The target is a short chain dehydrogenase from Actinomycetota; the sequence shown may be one domain of it.

Target sequence: MNLSVAPKEIPGHGLLDGKVVVVTAAAGTGIGSATARRALAEGADVVISDHHERRLGETAAELAALGLGRVESVLCDVTSSVQVDALIDSTTARMDRLDVLVNNAGLGGQTPVADMTDDEWDRVLDVSLTSVFRATRAALRYFRDARTAE

Starting binder sequence: GRPRRPRIITIELAVDDGGRHPRYARMNVVFPPDDDDDDDDDEDEERLKRFARSLLHVLYRKFSRRSRRRPRAFFRVFVAS

Computed backbone of the complex, before any changes:
Amino acid sequence: MNLSVAPKEIPGHGLLDGKVVVVTAAAGTGIGSATARRALAEGADVVISDHHERRLGETAAELAALGLGRVESVLCDVTSSVQVDALIDSTTARMDRLDVLVNNAGLGGQTPVADMTDDEWDRVLDVSLTSVFRATRAALRYFRDARTAE
Amino acid sequence: GRPRRPRIITIELAVDDGGRHPRYARMNVVFPPDDDDDDDDDEDEERLKRFARSLLHVLYRKFSRRSRRRPRAFFRVFVAS
């Protein structure tokens, strides 16, 4: 099967020209990588992040092969505040800016709610909700600090 | 100074493709607060909304099965200020 890496969707319209976009949980062939691909098609440079090192590297290579904007990857476990802060710091160090954060990390429910333990629920919240807080906090701190430094 | 609000776009996608469970995705897109004196802020917000709609088209096609039925999907884009 020929799974062309070239876009077959609507061509980009420069909607993100000059922007740097971070997408969390972007390894593989799911929503995160499709988001990164679309951002590239719109003129962005992209940093993808995931905790799966091999899959992240494979995805970065596939996106870079499109011949569009810059693609960088940063290993990050979104349940770690230290690693999430480092993701933002690494992005700004490599790309000189951050404009858009896409919070995509989450755990799909594998256990019906009626059978879920409190510990399973806490983990779903941590990966799917608290990770959004951690990443958003780091991005907003950067936005605040970058403006102050002007 | 004046309070500054981040701009957050929430993209929700749910696709019922005939499988056991609907596929659901929710993404938050965070970008810098508006500059009060910059007319370009309205243009940037509109560009982000267009990007979100374009992404929804791509995601709809990616998660739609080639089948005799049209998948049912909804999407919602809104900006918190």

Every structure and every verdict on binding here is computed, and no experiment stands behind any of them.

## Variant 1: P33D

The starting design is the first working design. The modelling finds no trustworthy placement for it on the target, so what the binder's loop residue Pro33 touches is unknown. The replacement P33D puts a negative charge there. So, the P33D variant versus the working design: they are predicted to bind about equally. Asp33 has no reliable placement either, so contacts cannot explain the tie. The working design stays as it was.

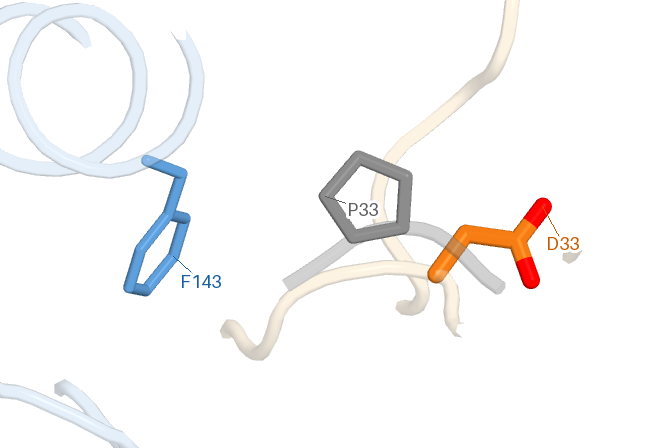
P33D on the binder, with the old side chain in gray, the new one in orange and the target's Phe143 in blue. Each close-up shows one of several predicted models, with close polar atoms joined by dashes; some don't hold up in repeat predictions, and the text doesn't count them.

## Variant 2: P32V, D35Y, V58L

Two replacements fall in the same binder loop, P32V and D35Y, and one in its first helix, V58L. The old residues' contacts are again unknown. With P32V, D35Y and V58L, the predicted hold of the binder on the target is about unchanged. A placement does now appear. Val32 forms a backbone-to-backbone hydrogen bond with the target's Asp99 and lies against its Phe143, while Leu58 rests on the target's Glu9 and Arg37. Tyr35 makes no lasting contact. These contacts do not explain why no gain is predicted, and the replacements are not kept.

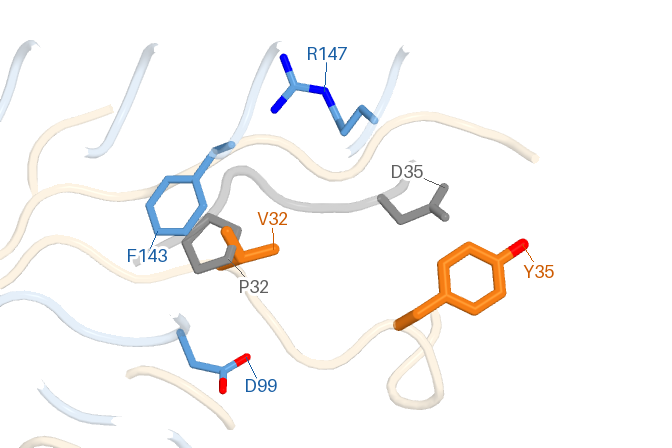
P32V and D35Y on the binder, near the target's Asp99, Phe143 and Arg147.

## Variant 3: M27Q, D34R

M27Q sits in the binder's second strand and D34R in the loop after it. Neither old residue has a reliable placement. With M27Q and D34R in place, the target is predicted to be engaged better than by the working design. Gln27 hydrogen-bonds to the target's Thr35 and Asn104 and lies against Val102 and Asn104. Arg34 finds no steady partner. A likely reason is that glutamine's polar side chain suits these polar neighbors better than methionine's, though the two replacements are not tested apart. Both are carried forward in the new working design.

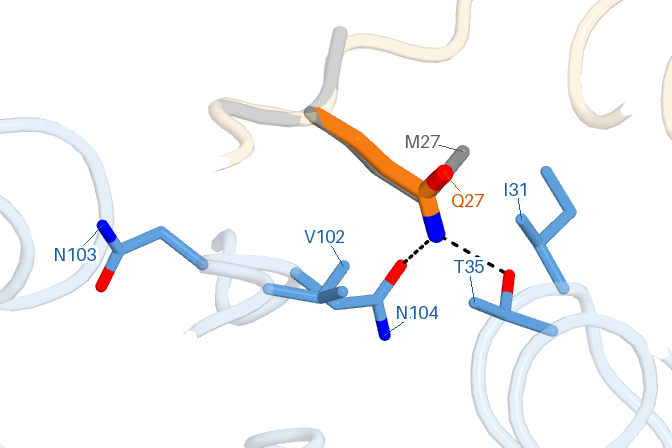
M27Q on the binder, near the target's Ile31, Thr35, Val102, Asn103 and Asn104.

## Variant 4: D35N, F51L, L59V

In the working design, the binder's loop residue Asp35 forms a salt bridge with the target's Arg147. In the first helix, Phe51 lies against the target's Leu16, Arg38 and Ala39, and Leu59 against its Ile31. The replacements are D35N, F51L and L59V. What they do together, basically, is reduce predicted binding. The new residues have no trustworthy placement, so their contacts are unknown. One likely cost is the salt bridge, since asparagine carries no charge, but the three changes cannot be separated. The working design stays.

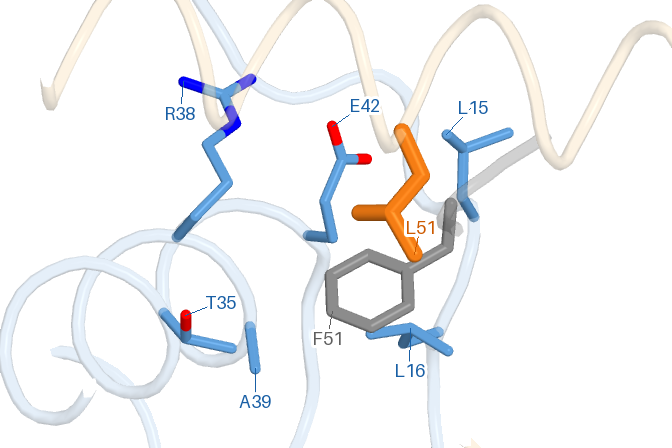
F51L on the binder, near the target's Leu15, Leu16, Thr35, Arg38, Ala39 and Glu42.

## Variant 5: I8S, V30F, S54D

Ile8, in the binder's first strand, only grazes the target's Thr136. Val30, in the second strand, has a backbone-to-backbone hydrogen bond with the target's Leu101 and lies against Leu101 and Thr136. Ser54, in the first helix, lightly meets the target's Arg38. The replacements are I8S, V30F and S54D. Their predicted binding outlook: likely negative. No reliable placement remains to show new contacts. Phenylalanine may be too bulky where valine sat, but this is a guess about one change among three. None is kept.

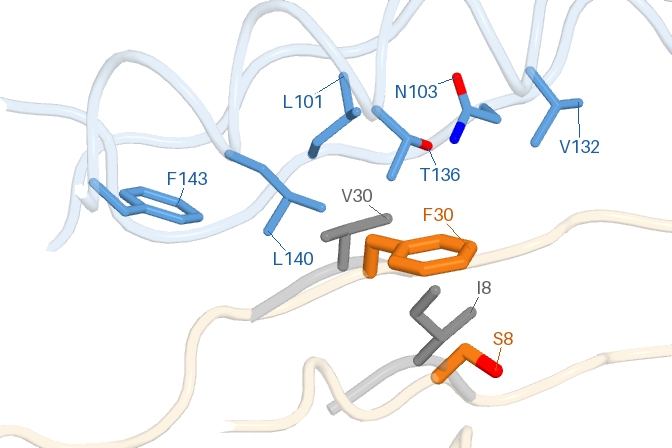
V30F and I8S on the binder, near the target's Leu101, Asn103, Val132, Thr136, Leu140 and Phe143.

## Variant 6: F31H, R47E, F51L

Phe31, in the binder's second strand, lies against the target's Val100. On the first helix, Arg47 rests on the target's Leu15, and Phe51 covers its Leu16, Arg38 and Ala39. The replacements are F31H, R47E and F51L. Following them, the binder–target complex shows badly impaired predicted binding. The placement is no longer trustworthy, so new contacts cannot be read. Trading nonpolar Phe31 for the more polar histidine beside a valine probably costs something, but the share of each replacement is unknown. The working design stays.

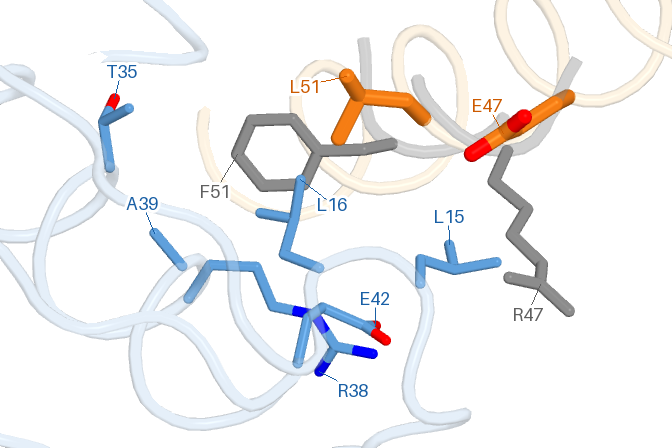
F51L and R47E on the binder, near the target's Leu15, Leu16, Thr35, Arg38, Ala39 and Glu42.

## Variant 7: F63L

Phe63, on the binder's first helix, lies against the target's Ile31. F63L, made alone, swaps the aromatic ring for a smaller nonpolar side chain. So, the F63L variant versus the working design: the variant is predicted to bind tighter. Leu63 meets the same Ile31, so the contacts do not explain the gain; perhaps the smaller side chain simply suits the space better. With nothing else altered, the predicted gain belongs to this replacement, which is carried forward.

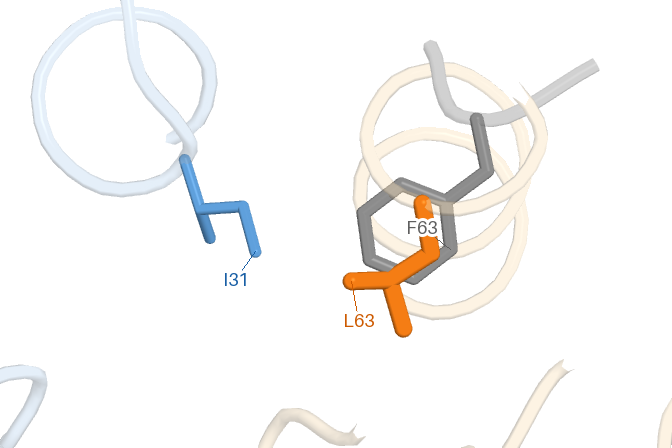
F63L on the binder, beside the target's Ile31.

## Variant 8: V29K, R47K, L59I

Val29, in the binder's second strand, lies against the target's Val102. On the first helix, Arg47 rests on the target's Leu15 and Leu59 on its Ile31. The replacements are V29K, R47K and L59I. With them, the predicted hold of the binder on the target loosens. Lys47 and Ile59 keep their old partners, but Lys29 has no steady contact, and the binder sits differently. Likely, a charged lysine is a poor match for nonpolar Val102, though the changes came together. The working design stays.

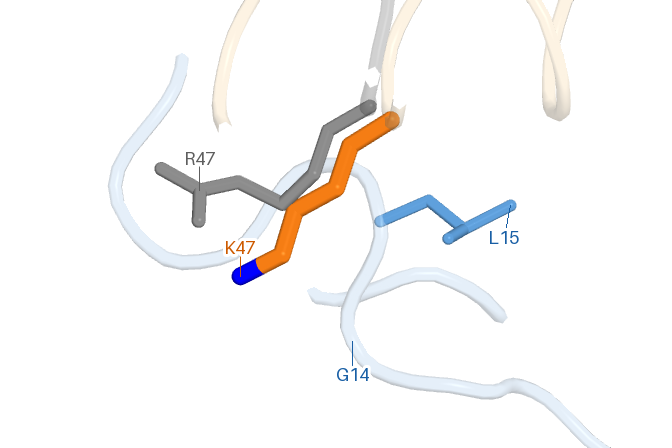
R47K on the binder, near the target's Gly14 and Leu15.

## Variant 9: V30A, L63I

Val30 pairs through its backbone with the target's Leu101 and lies against Leu101 and Thr136; the binder's Leu63 lies against the target's Ile31. The replacements are V30A and L63I. With both in place, the target is predicted to be engaged worse than by the working design. Ala30 keeps the backbone hydrogen bond but loses the side-chain contacts, and Ile63 only brushes Ile31. The binder's Phe51 gains the target's Leu15. Alanine is probably too small to fill valine's place, although L63I may share the cost. Neither is kept.

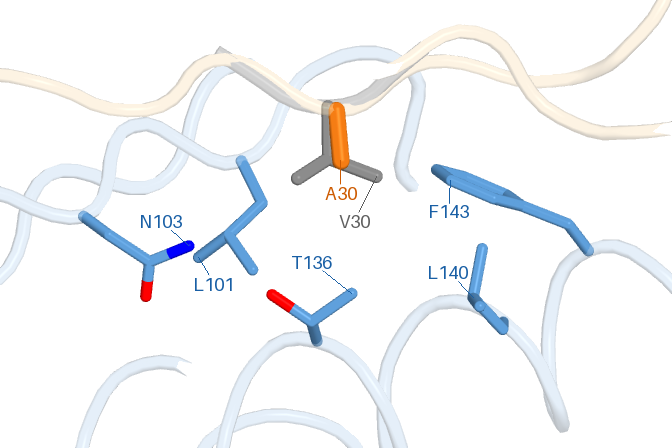
V30A on the binder, near the target's Leu101, Asn103, Thr136, Leu140 and Phe143.

## Variant 10: I8Q, L55I, L63F

The binder's Ile8 grazes the target's Thr136, its helix residue Leu55 lies against Thr35 and Arg38, and its Leu63 against Ile31. The replacements are I8Q, L55I and L63F, the last restoring the original phenylalanine. What they do, basically, is reduce predicted binding. Gln8 has no steady contact, Ile55 keeps Thr35 but not Arg38, and Phe63 still meets Ile31. Elsewhere, the binder's Gln27 and Asn28 gain contacts with the target's Thr35 and Asn103, while Pro32 leaves Asp99 and Lys62 leaves Ile31. The mixed picture supports no single cause. The working design stays.

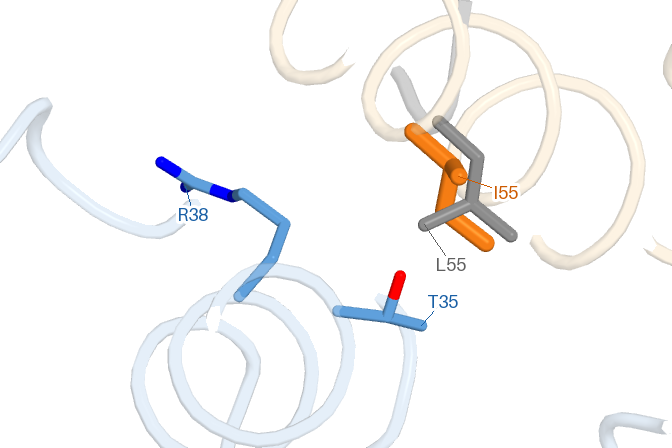
L55I on the binder, near the target's Thr35 and Arg38.

## Variant 11: P32R, K62Q

Pro32, in the binder's loop, lies against the target's Asp99 and Phe143. Lys62, on its first helix, hydrogen-bonds to the backbone of the target's Thr29 and lies against Gly30, Ile31 and Ala34. The replacements are P32R and K62Q. Their predicted binding outlook: likely positive. Arg32 keeps both old neighbors, pairs backbone to backbone with Asp99, and uses its side chain to hydrogen-bond to Tyr142 and the backbone of Leu98. Gln62 keeps its neighbors but not the Thr29 bond, which the binder's Arg65 now supplies. Arginine's long polar side chain probably outweighs the nearby like charge of the target's Arg97. Both replacements, untested singly, are carried forward.

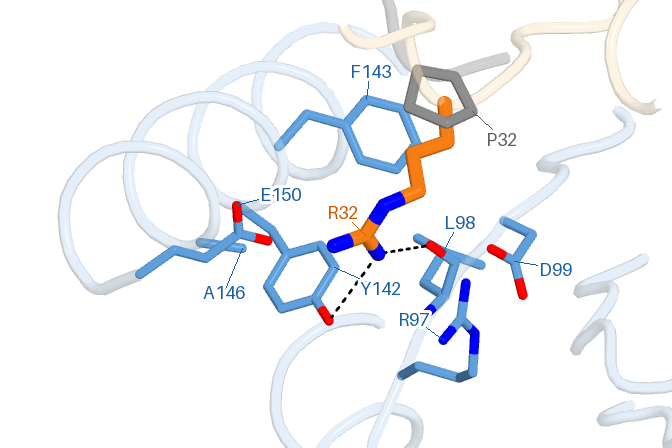
P32R on the binder, near the target's Arg97, Leu98, Asp99, Tyr142, Phe143, Ala146 and Glu150.

## Variant 12: N28T, H57R, L59M

Asn28, in the binder's second strand, hydrogen-bonds to the target's Asn103 through both backbone and side chain, and lies against Asn103 and Val132. On the first helix, His57 has no steady contact and Leu59 lies against Ile31. The replacements are N28T, H57R and L59M. Following them, the complex shows improved predicted binding. Thr28 keeps backbone hydrogen bonds to Asn103 and its contact with Val132. Arg57 and Met59 only lightly meet the target's Ile10 and Ile31. These contacts do not account for the gain, and no replacement can claim it. All three are carried forward.

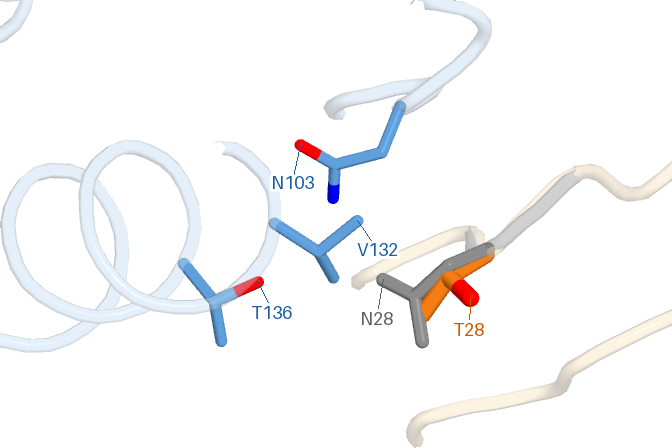
N28T on the binder, near the target's Asn103, Val132 and Thr136.

## Variant 13: I11V, L56M, F74E

Ile11 in the binder's first strand, Leu56 in its first helix and Phe74 in its third strand have no steady contact with the target. The replacements are I11V, L56M and F74E. So, this variant versus the working design: they are predicted to bind about the same. The new residues also stay clear of the target, which fits the tie. Nearby, the binder's Arg32 trades its hydrogen bond to the backbone of Leu98 for one to that of Phe143. The working design stays.

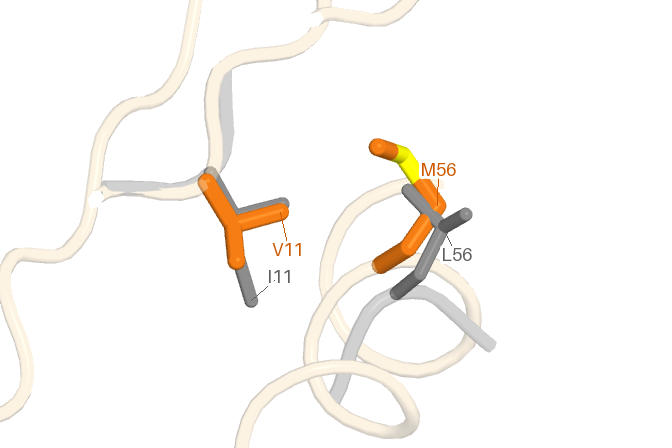
I11V and L56M on the binder, with no target residue close enough to be drawn.

## Variant 14: V29I

The binder's Val29 lies against the target's Val102. V29I, made alone, lengthens the side chain slightly. With V29I, the predicted hold of the binder on the target is about unchanged. Ile29 meets the same Val102, and the binder's Ser54 and Leu55 gain contact with Arg38. The likely reason for the tie is that both side chains are nonpolar and similar in shape. The working design stays.

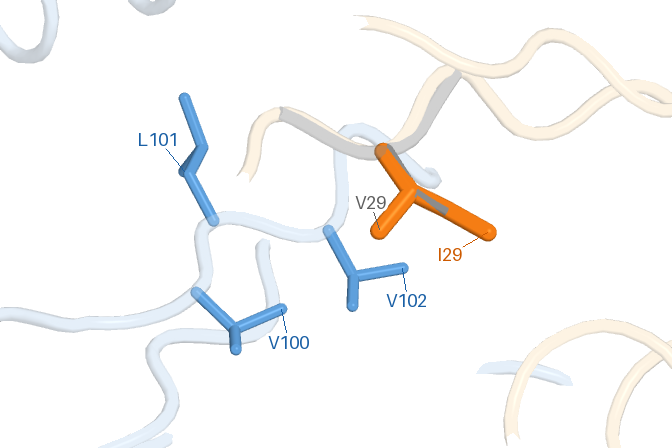
V29I on the binder, near the target's Val100, Leu101 and Val102.

## Variant 15: R26Y, V30P

Both residues sit in the binder's second strand. Arg26 hydrogen-bonds to the backbone of the target's Ser128; Val30 pairs through its backbone with Leu101 and lies against Leu101 and Thr136. The replacements are R26Y and V30P. With them in place, the target is predicted to be engaged far worse than by the working design. Neither new residue holds a steady contact, and the binder shifts. Proline's backbone nitrogen carries no hydrogen, which probably hurts the strand pairing, but R26Y could also contribute. Neither is kept.

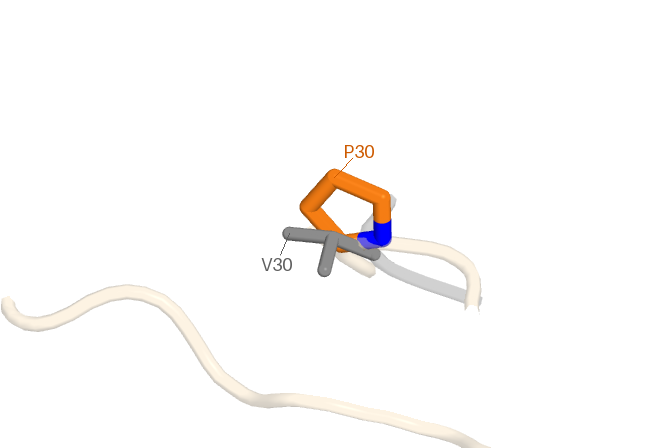
V30P, with the old binder laid onto the new pose and no target residue close enough to be drawn.

## Variant 16: V29I, L56M

Val29 lies against the target's Val102, while the binder's Leu56 has no steady contact. The replacements are V29I and L56M. What they do, basically, is leave predicted binding about as it was. Ile29 again meets Val102, Met56 touches nothing steadily, and Leu55 gains Arg38. Swapping like for like in nonpolar side chains probably explains the tie. The working design stays.

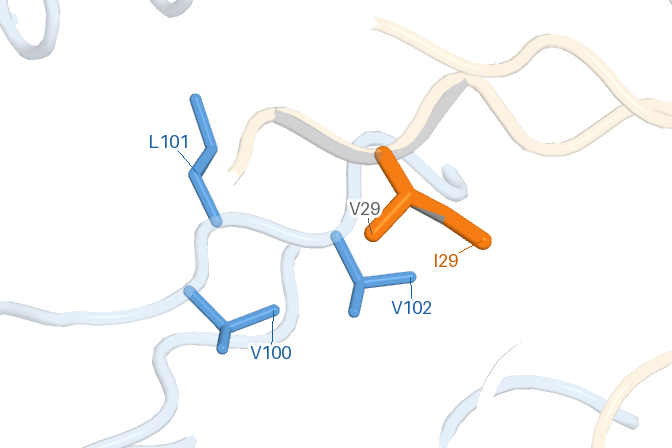
V29I on the binder, near the target's Val100, Leu101 and Val102.

## Variant 17: A25E, R32K, P33F

Ala25, in the binder's second strand, grazes the target's Ile31. In the loop, Arg32 hydrogen-bonds to Tyr142 and to the backbone of Leu98, besides its Asp99 and Phe143 contacts, and Pro33 lies against Phe143. The replacements are A25E, R32K and P33F. Their predicted binding outlook: strongly negative. Glu25 rests on Ile31, and Lys32 keeps Asp99 and Phe143 but loses both side-chain hydrogen bonds. Phe33 has no steady contact, and the binder's Asp44 loses its salt bridge with the target's Lys19. Lysine probably cannot match arginine's several hydrogen bonds, but the blame is shared among three changes. None is kept.

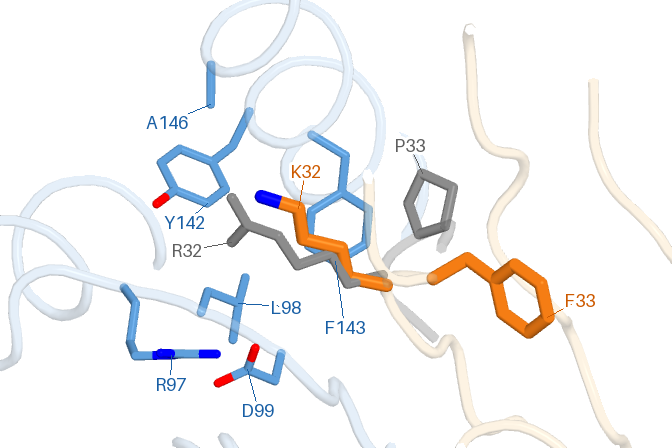
R32K and P33F on the binder, near the target's Arg97, Leu98, Asp99, Tyr142, Phe143 and Ala146.

## Variant 18: I8H, R50W

The binder's Ile8 grazes the target's Thr136, and its helix residue Arg50 lies against Leu15. The replacements are I8H and R50W. Following them, the complex shows severely impaired predicted binding. His8 still grazes Thr136, and Trp50 touches more than before: His13, Leu15 and Glu42. Yet Asp44 loses its salt bridge with Lys19, and the binder's Phe51 leaves Arg38 and Ala39. The bulky tryptophan may disturb its neighbors, though I8H is not ruled out. The working design stays.

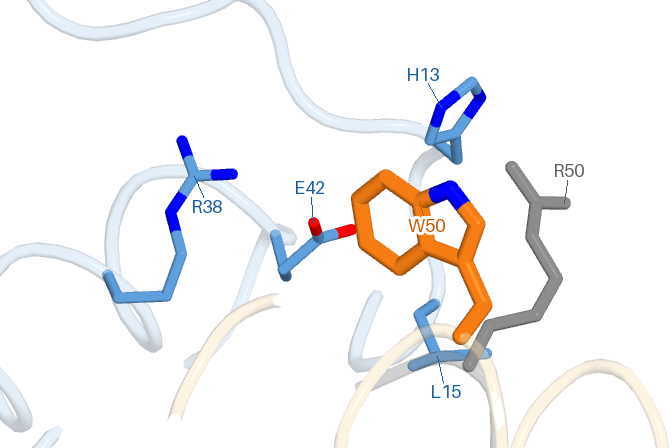
R50W on the binder, near the target's His13, Leu15, Arg38 and Glu42.

## The final design

The best design overall is variant 12, predicted to bind far better than the start, with a confident modelled interface. It carries M27Q, N28T, P32R, D34R, H57R, L59M, K62Q and F63L.

Final binder sequence: GRPRRPRIITIELAVDDGGRHPRYARQTVVFRPRDDDDDDDDEDEERLKRFARSLLRVMYRQLSRRSRRRPRAFFRVFVAS

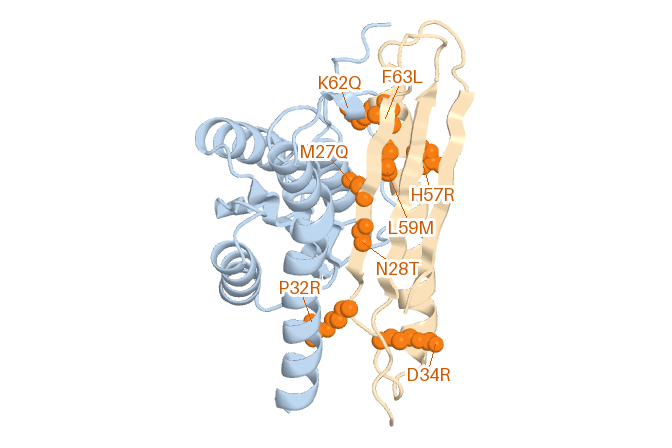
The whole final complex, with the target in pale blue, the binder in pale orange and the side chains that differ from the start as orange spheres.

## What this target wants from a binder

The predictions favor a binder strand laid along the target's Val100–Asn104. Position 30 wants valine: phenylalanine, alanine and proline all appear in weaker variants, though never alone. Position 29 accepts valine or isoleucine, while lysine looks risky. Position 27 suits a polar glutamine, position 28 accepts asparagine or threonine, and position 31 seems to want phenylalanine against Val100.

In the loop, arginine at 32 is favored for its reach to Leu98, Asp99 and Tyr142; lysine keeps only part of that. Proline at 33 meets Phe143, and phenylalanine there looks unpromising.

On the helix, Phe51 covers Leu15, Leu16, Arg38 and Ala39, and leucine in its place accompanies weaker predictions twice. Position 63 has the clearest lesson: leucine beats phenylalanine when tested alone, while isoleucine touches Ile31 less. Arginines at 47 and 50 rest on Leu15, and neither glutamate at 47 nor tryptophan at 50 is encouraged. Asp44 is worth protecting for its salt bridge with Lys19, which is missing in two of the much weaker variants.

Above all, the predictions favor keeping nonpolar side chains against nonpolar patches, polar ones where hydrogen bonds are available, and proline out of the pairing strand. More contact at one position does not make up for contacts lost around it. Most replacements were tried in company, so most of these lessons remain tentative.